# Nanobody interface with a FeoA domain protein

The target was a FeoA domain protein from Planctomycetota.

Target sequence: MSLIENMNARDAENPSAQPTARGPDVPLSGVAPGQEVILTSISGGRQLQHRLTEMGLVRGSRFRVIANAHRGPFIVSVKDTRLALGRGVVHKILVREFPE

Starting nanobody, numbered sequentially along the chain: QVQLQESGGGLVQAGGSLRLSCAASGSTFRIEIMGWYRQAPGKQRELLASISRDGGTFYADSVKDRFTISRDNAKNTVYLQINSLKPEDTAVYYCNSVEGKDVVQQDGYWGQGTQVTVSS

The predicted pose of the binder on its target:
């Protein structure tokens, strides 16, 4: 059986298996702190996409949400570098979550 | 256009405190996030604390029980209270602001920095 089926077992005890991102693309703005994600698309124009590319945020980038409090700043970690993102930007980024 | 001016740095003995200020001027109504960073010689600039327009805060683990960020909206000024200072806190401290469409570190506004030197 696949490693994915083994990871769906109650204990999920195979640390060497790398989970794949699954489910629908969701706005980054709704992702809980601690969650690792993969960037699937940016809905902004060319200028926004260029700026995000310079920070290492392109389709396929993996990163982690560090802070997403309702009234707090949005913080992500990209290759161990923490970046604060404007809330207007996070609504334009779609991601897919990795299962925990 | 936003201009940021930091102040309040200086030389202080270990265990002391400083209050850093960052005054924002210009088109400040679109600022979404203001934050404080520092950079010691030979190290990368690190995020210490941020405060959103709505008042929510974030602190790096290394400083969260010694540093406090606050905001005076009437003066468009953000403060960083830095207590129980250690020689390891010696660095240039930078203020940063981000509009809703910007990403920090490349597209935001930065001040020129204020030096904090902590003597043992």
């Amino acid at each position: 059986m696949s490693l994915i089926e083994n990871m769906n077992a109650r204990d999920a005890e195979n640390p060497s298996a790398q989970p794949t991102a699954r489910g629908p693309d969701v706005p980054l703005s709704g992702v809980a702190p601690g969650q690792e994600v993969i960037l699937t698309s940016i809905s902004g124009g060319r200028q926004l996409q260029h700026r995000l590319t310079e920070m290492g945020l392109v389709r396929g980038s993996r990163f982690r949400v560090i802070a997403n409090a309702h009234r707090g700043p949005f913080i992500v970690s990209v290759k161990d570098t923490r970046l604060a993102l404007g809330r207007g930007v996070v609504h334009k980024i779609l991601v897919r979550e990795f299962p925990e | 256009q936003v201009q940021l001016q930091e102040s309040g740095g200086g030389l202080v003995q270990a265990g002391g405190s400083l209050r850093l200020s960052c005054a924002a001027s210009g088109s400040t109504f679109r600022i979404e996030i203001m934050g404080w960073y520092r950079q010691a010689p030979g190290k990368q600039r690190e995020l210490l604390a941020s405060i959103s327009r709505d008042g929510g805060t974030f602190y790096a683990d290394s400083v969260k029980d010694r540093f406090t960020i606050s905001r005076d909206n009437a003066k468009n000024t953000v403060y960083l209270q830095i207590n129980s200072l250690k020689p390891e806190d010696t660095a240039v401290y930078y203020c940063n602001s981000v509009e809703g469409k910007d990403v920090v570190q490349q597209d935001g506004y930065w001040g020129q920095g204020t030096q904090v030197t902590v003597s043992s």

All structures and binding changes described here were predicted by computation, and none was measured.

## Binder contacts across the three CDRs

The first design combined Ser50Gly+Phe58Lys+Gly100Ala in the binder. Ser50 had rested on target Pro73, Phe58 had covered target Ile66, Ala67, Pro73 and Ile75, and Gly100 had shared a backbone hydrogen bond with target Gly88. The complex was predicted to be looser than with the starting nanobody, which remained the baseline. No reliable pose emerged. Lysine probably suited the nonpolar patch poorly, although its effect was not isolated.

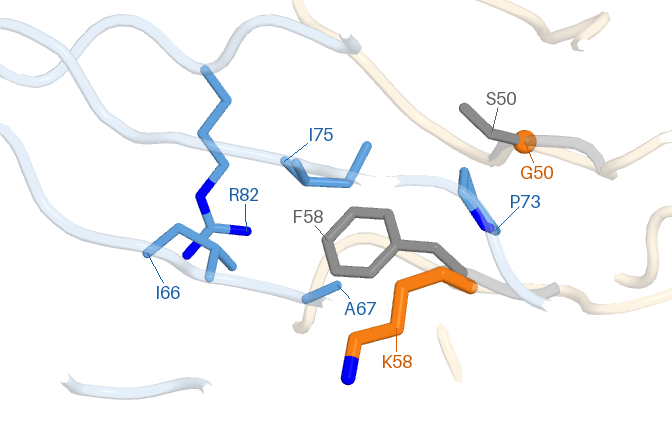
Phe58Lys and Ser50Gly overlaid on the earlier pose near target Ile66, Pro73 and Ile75, with old side chains gray, new ones orange and target residues blue. Throughout, dashed lines are the polar contacts of just the one model drawn; a bond that most other predictions lack is treated as absent in the text.

Glu32His+Asp54Tyr replaced two acidic residues. Glu32 had lain against target Arg87 and hydrogen-bonded to its backbone, while Asp54 had touched target Arg71. The modelled interface was less stable, and its geometry was uncertain. Removing negative charge beside two arginines may have been the cost.

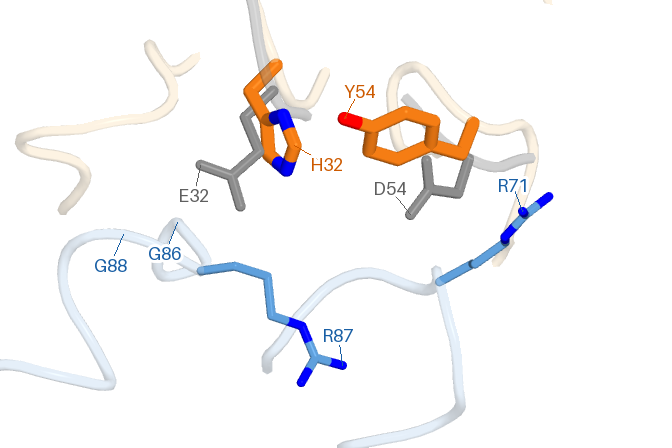
Asp54Tyr and Glu32His with target Arg71 and Arg87.

Val104Glu changed a CDR3 residue that had grazed target Met55 and Ala84. In our screen, it was predicted to weaken binding. The binder could not be placed confidently, but a carboxylate may have been unwelcome among these nonpolar neighbors.

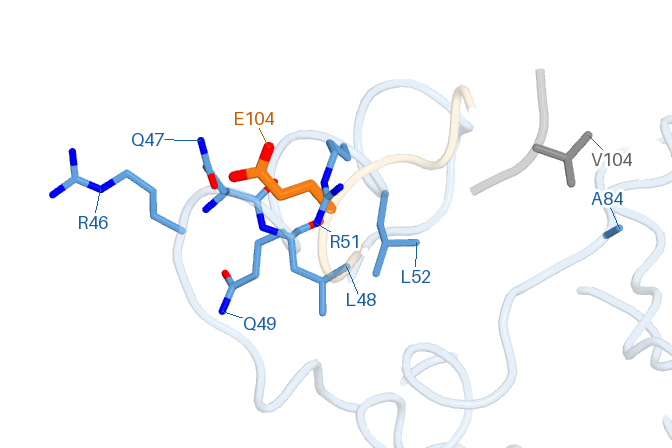
Val104Glu overlaid on the earlier pose, with target Leu48, Arg51, Leu52 and Ala84.

Asp102Arg+Asp107Leu came next. Asp102 had lightly touched target Arg51, Gly86 and Val89, and Asp107 had formed a salt bridge with that arginine. The computed verdict was neutral, so the baseline stayed. No dependable pose explained this, though it suggested that the salt bridge was dispensable or its loss was offset.

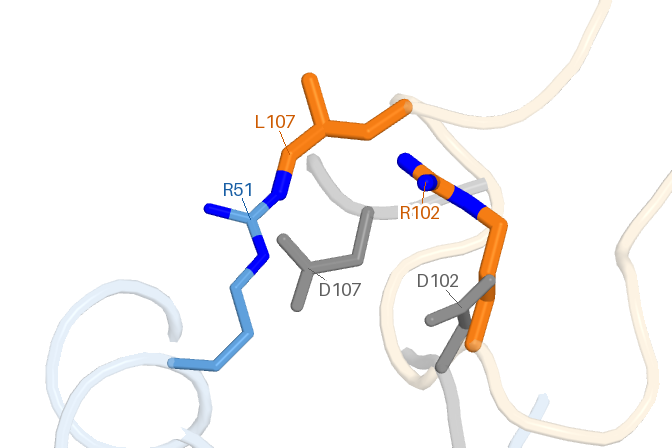
Asp102Arg and Asp107Leu with target Arg51.

Val98Leu lengthened a CDR3 side chain that had only just reached target Gly86. It strengthened predicted binding and became the baseline. Leu98 now packed against target Ala84, and binder Gln105 gained a hydrogen bond to the backbone of that alanine. The extra reach probably helped seat CDR3 against the target strand.

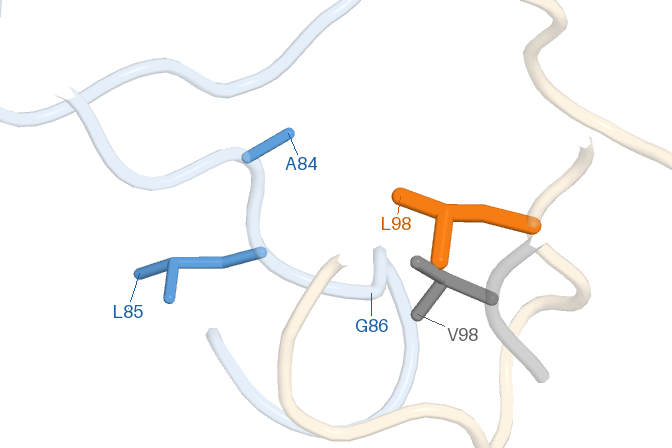
Val98Leu with target Ala84, Leu85 and Gly86.

## Around the target's Pro73 loop, Gly86 and Arg51

Ser52Tyr+Phe58Met+Asp107Glu was built on the Leu98 baseline. There, Ser52 had hydrogen-bonded to the backbone of target Arg71 and touched target Gly72, Phe58 had covered the nonpolar patch, and Asp107 had paired with target Arg51. Under these mutations, the interface was expected to become much weaker. The pose was unresolved, but tyrosine may have been too large for a position so close to the target backbone.

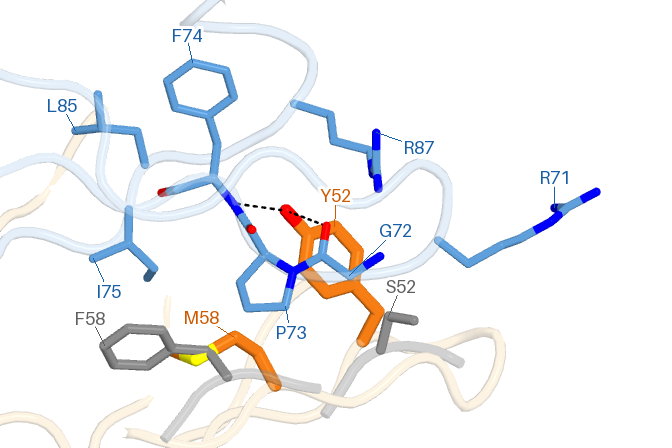
Ser52Tyr and Phe58Met with target Arg71, Gly72, Pro73 and Ile75.

Glu32Tyr+Phe58Val+Val103Tyr altered all three CDRs. Glu32 had brushed target Arg87, and Phe58 had occupied its usual patch. Val103 had nestled among target Leu48, Arg51, Leu52 and Val89, with a backbone hydrogen bond to target Gly86. The predicted complex was far looser and had no trustworthy pose. Crowding at binder position 103 and lost coverage at 58 were both possible causes.

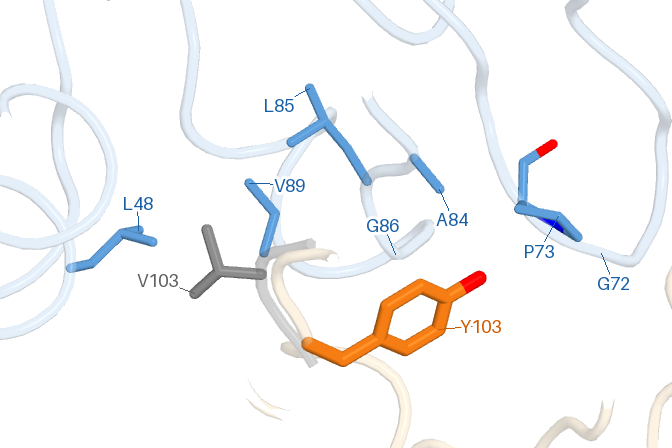
Val103Tyr with target Leu48, Leu85, Gly86 and Val89.

Ser50Thr+Gly100Ala+Val103Asn changed the same valine, the serine on target Pro73 and the glycine bonded to target Gly88. The interface was computed to be much less stable, with no clear binding mode. Asparagine may have sacrificed nonpolar packing, and alanine may have restricted a backbone shape available to glycine.

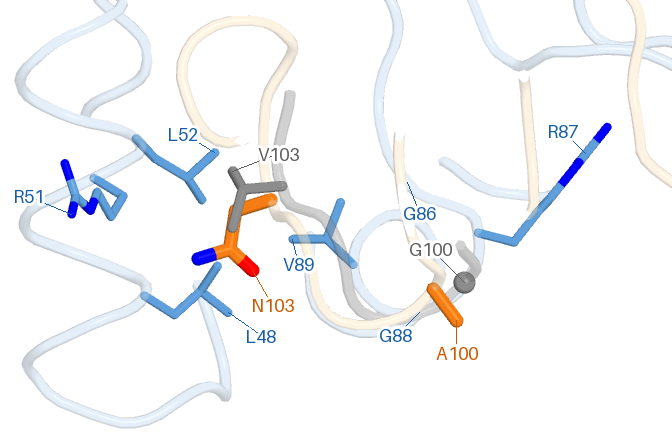
Val103Asn and Gly100Ala with target Leu48, Leu52, Gly88 and Val89.

Ile33Val+Ser52Tyr affected two contacts with one target loop: Ile33 had met target Pro73, and Ser52 had met target Arg71 and Gly72. The screen predicted a large loss of binding and gave no firm placement. Tyrosine at binder position 52 was again a suspect, but shortening Ile33 could also have mattered.

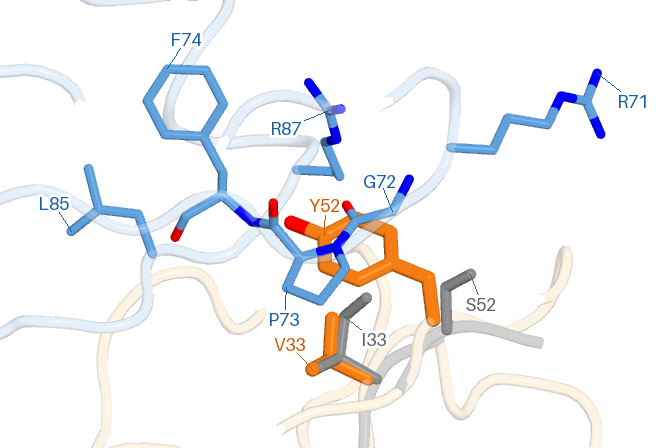
Ser52Tyr and Ile33Val overlaid on the earlier pose near target Arg71, Gly72 and Pro73.

Gly56Ala+Phe58Leu was confined to CDR2. Gly56 had skimmed target Pro73, while Phe58 had spanned that proline and target Ile66, Ala67 and Ile75. The computed verdict was a large loss. Without a credible pose, the cause stayed open: leucine might have covered less than the flat ring, or the added methyl might have strained the CDR2 turn.

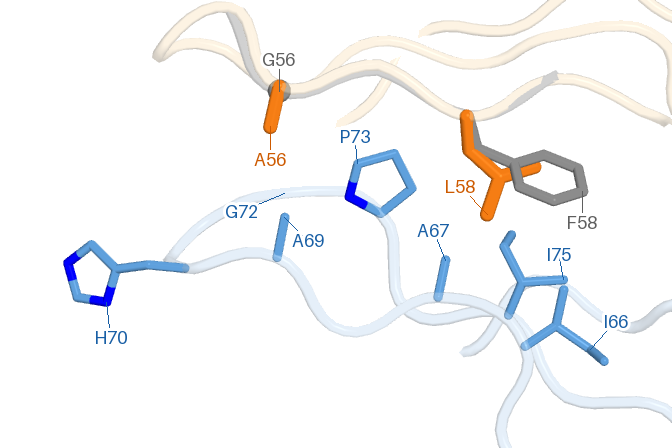
Phe58Leu and Gly56Ala overlaid on the earlier pose near target Ile66, Ala67, Pro73 and Ile75.

Ile33Asn+Ser50Asp+Thr57Val changed three neighbors of target Pro73, of which Thr57 had made only slight contact. It greatly weakened predicted binding and left the pose uncertain. An amide and a carboxylate were probably poor partners for the nonpolar proline ring.

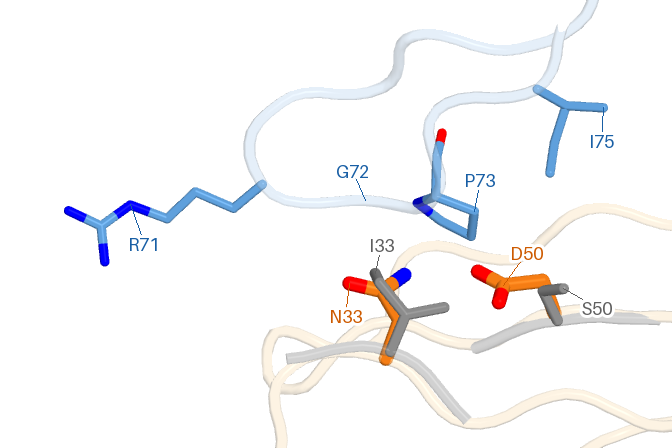
Ile33Asn and Ser50Asp overlaid on the earlier pose near target Gly72, Pro73 and Ile75.

Phe29Ser+Leu98Ile+Asp102Leu followed. Phe29 had made no lasting target contact, Leu98 had rested on target Ala84, and Asp102 had shared a backbone hydrogen bond with target Gly86. Under this combination, the modelled interface became far weaker and had no settled geometry. Isoleucine's branching near the backbone might have spoiled the fit, or losing Phe29 might have destabilized CDR1.

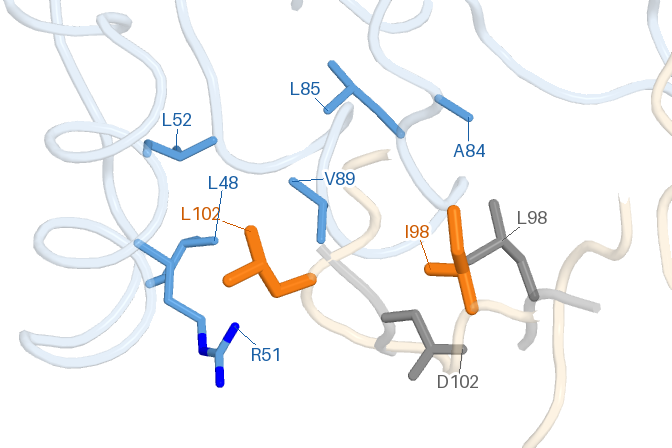
Asp102Leu and Leu98Ile with target Arg51, Ala84, Leu85 and Val89.

Ser50Asp+Asp107Glu revisited the serine against target Pro73 and the aspartate paired with target Arg51. The complex was predicted to be much looser than the baseline, with no convincing pose. Burying a charge beside the proline seemed the likelier problem, although neither mutation was tested alone.

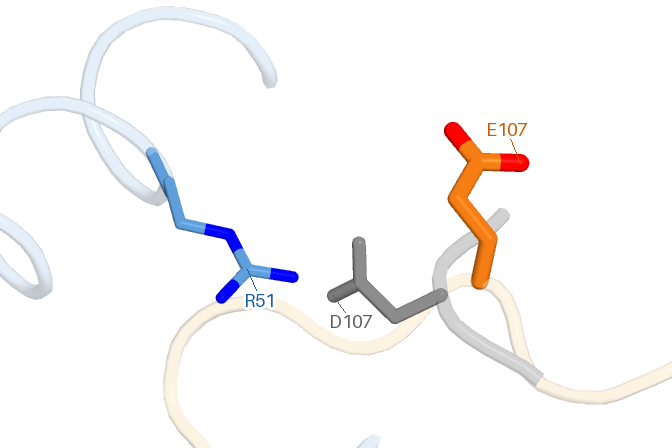
Asp107Glu overlaid on the earlier pose beside target Arg51.

## CDR1 and the length of CDR3

Glu32Asp+Glu99Gly+Lys101Glu changed residues that had made only glancing contact with target Arg87, Gly86 and Val89, respectively. The predicted interface was far more stable, and this design became the baseline. Binder Asp32 and Asp54 both gained salt bridges to target Arg87. Gly99 still grazed target Gly86, while Glu101 lightly touched target Gly88, Val89 and Lys92. A better charge match to this basic surface was a reasonable explanation, perhaps helped by glycine's flexibility, but no single mutation could be credited.

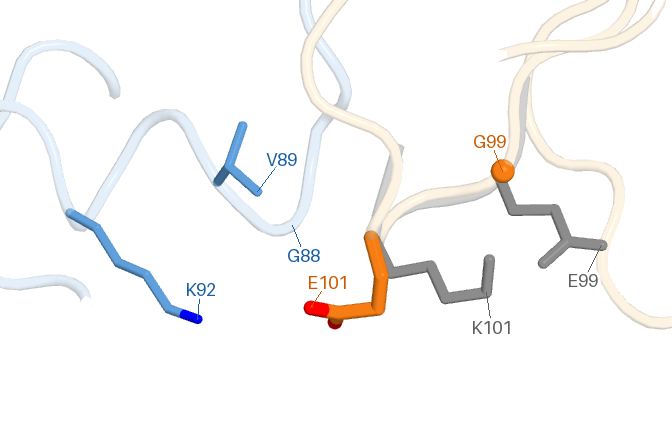
Lys101Glu and Glu99Gly with target Gly88, Val89 and Lys92.

Thr28Ile changed a CDR1 residue with no persistent target contact. The screen predicted weaker binding. Ile28 also stayed clear of the target. Elsewhere, binder Asp32, Phe58 and Val103 gained packing on target Arg87, Pro73 and Val89, respectively, while binder Ile33 lost contact with target Arg87. These shifts did not explain the result.

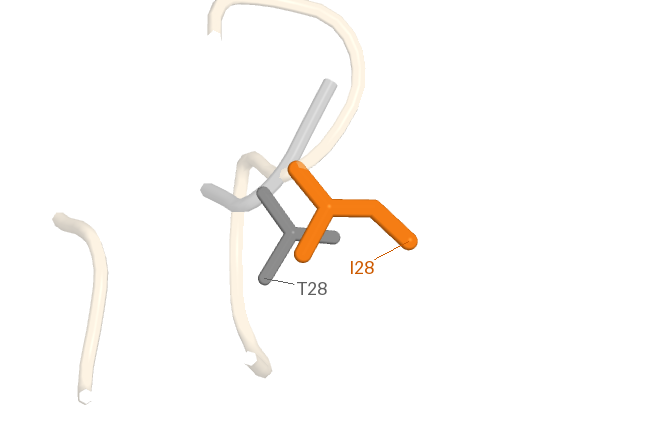
Thr28Ile, with no target residue near enough to draw.

Val104Tyr enlarged a side chain that had leaned on target Met55 in this baseline. The predicted verdict was a large loss. Tyr104 reached both target Met55 and Leu83, and binder Phe58 gained contact with target Pro73, while binder Ile33 lost its hold on target Arg87. Added contacts thus did not ensure a better design. Together with Val104Glu, this suggested that the position preferred a compact, nonpolar residue.

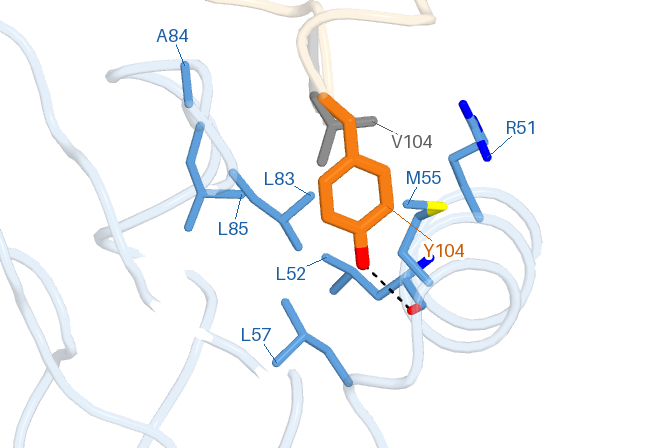
Val104Tyr with target Leu52, Met55, Leu83 and Ala84.

Thr28Ile+Gln106Val paired the mutation away from the interface with one at a glutamine that had brushed target Arg51, Met55 and Leu83. The pair strengthened predicted binding, and both mutations were kept. The pose shifted, with Val106 packing on target Arg82, Leu83 and Ala84 and forming a backbone hydrogen bond with that arginine. Binder framework residues Gln44 and Arg45 also engaged target Arg82. Binder Leu47 moved from target Ile75 to target Pro73, on which binder Ile33 and Ser50 no longer packed. Since Thr28Ile alone had been unfavorable, Gln106Val probably supplied the gain, perhaps because valine favors the extended backbone needed to pair with a strand.

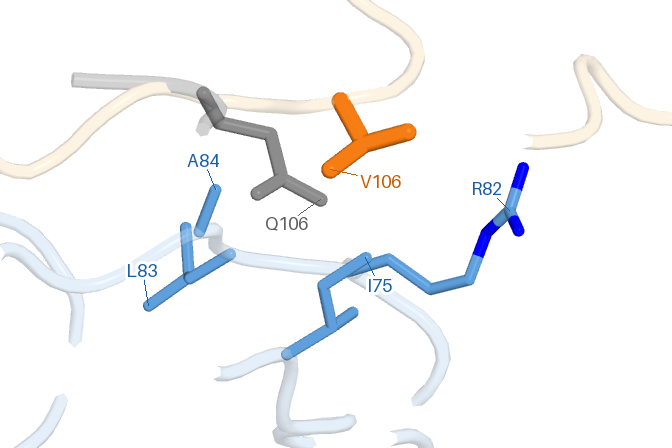
Gln106Val with target Arg82, Leu83 and Ala84, the old binder overlaid on the new pose.

## The whole interface

The best design carried Thr28Ile+Glu32Asp+Val98Leu+Glu99Gly+Lys101Glu+Gln106Val. It was predicted to bind far better than the starting nanobody, through a confidently modelled interface.

Final sequence: QVQLQESGGGLVQAGGSLRLSCAASGSIFRIDIMGWYRQAPGKQRELLASISRDGGTFYADSVKDRFTISRDNAKNTVYLQINSLKPEDTAVYYCNSLGGEDVVQVDGYWGQGTQVTVSS

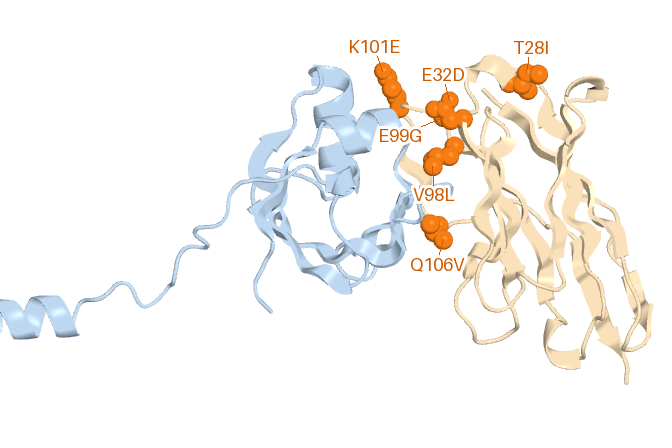
The final complex, with the target pale blue, the binder pale orange and side chains that differ from the start as orange spheres.

The predictions favored a CDR3 running along target residues Arg82 to Val89. Binder Gly100, Asp102, Val104 and Val106 made backbone hydrogen bonds with this stretch, while the aliphatic side chains of binder Leu98, Val103 and Val106 packed against it. Binder Leu47 and Phe58 added nonpolar contact with the target loop around Gly72 and Pro73.

Acidic residues were favored near the target's basic ones. In the final pose, binder Glu101 paired with target Lys92 and binder Asp107 with target Arg82. The salt bridges to target Arg87 appeared only before the pose shifted.

The predictions argued most directly against glutamate or tyrosine at binder position 104, and against Thr28Ile alone. Less certainly, because the mutations came in groups, they disfavored replacing binder Phe58, Gly100 or Val103, putting tyrosine at position 52, or placing aspartate at position 50 beside the target's proline.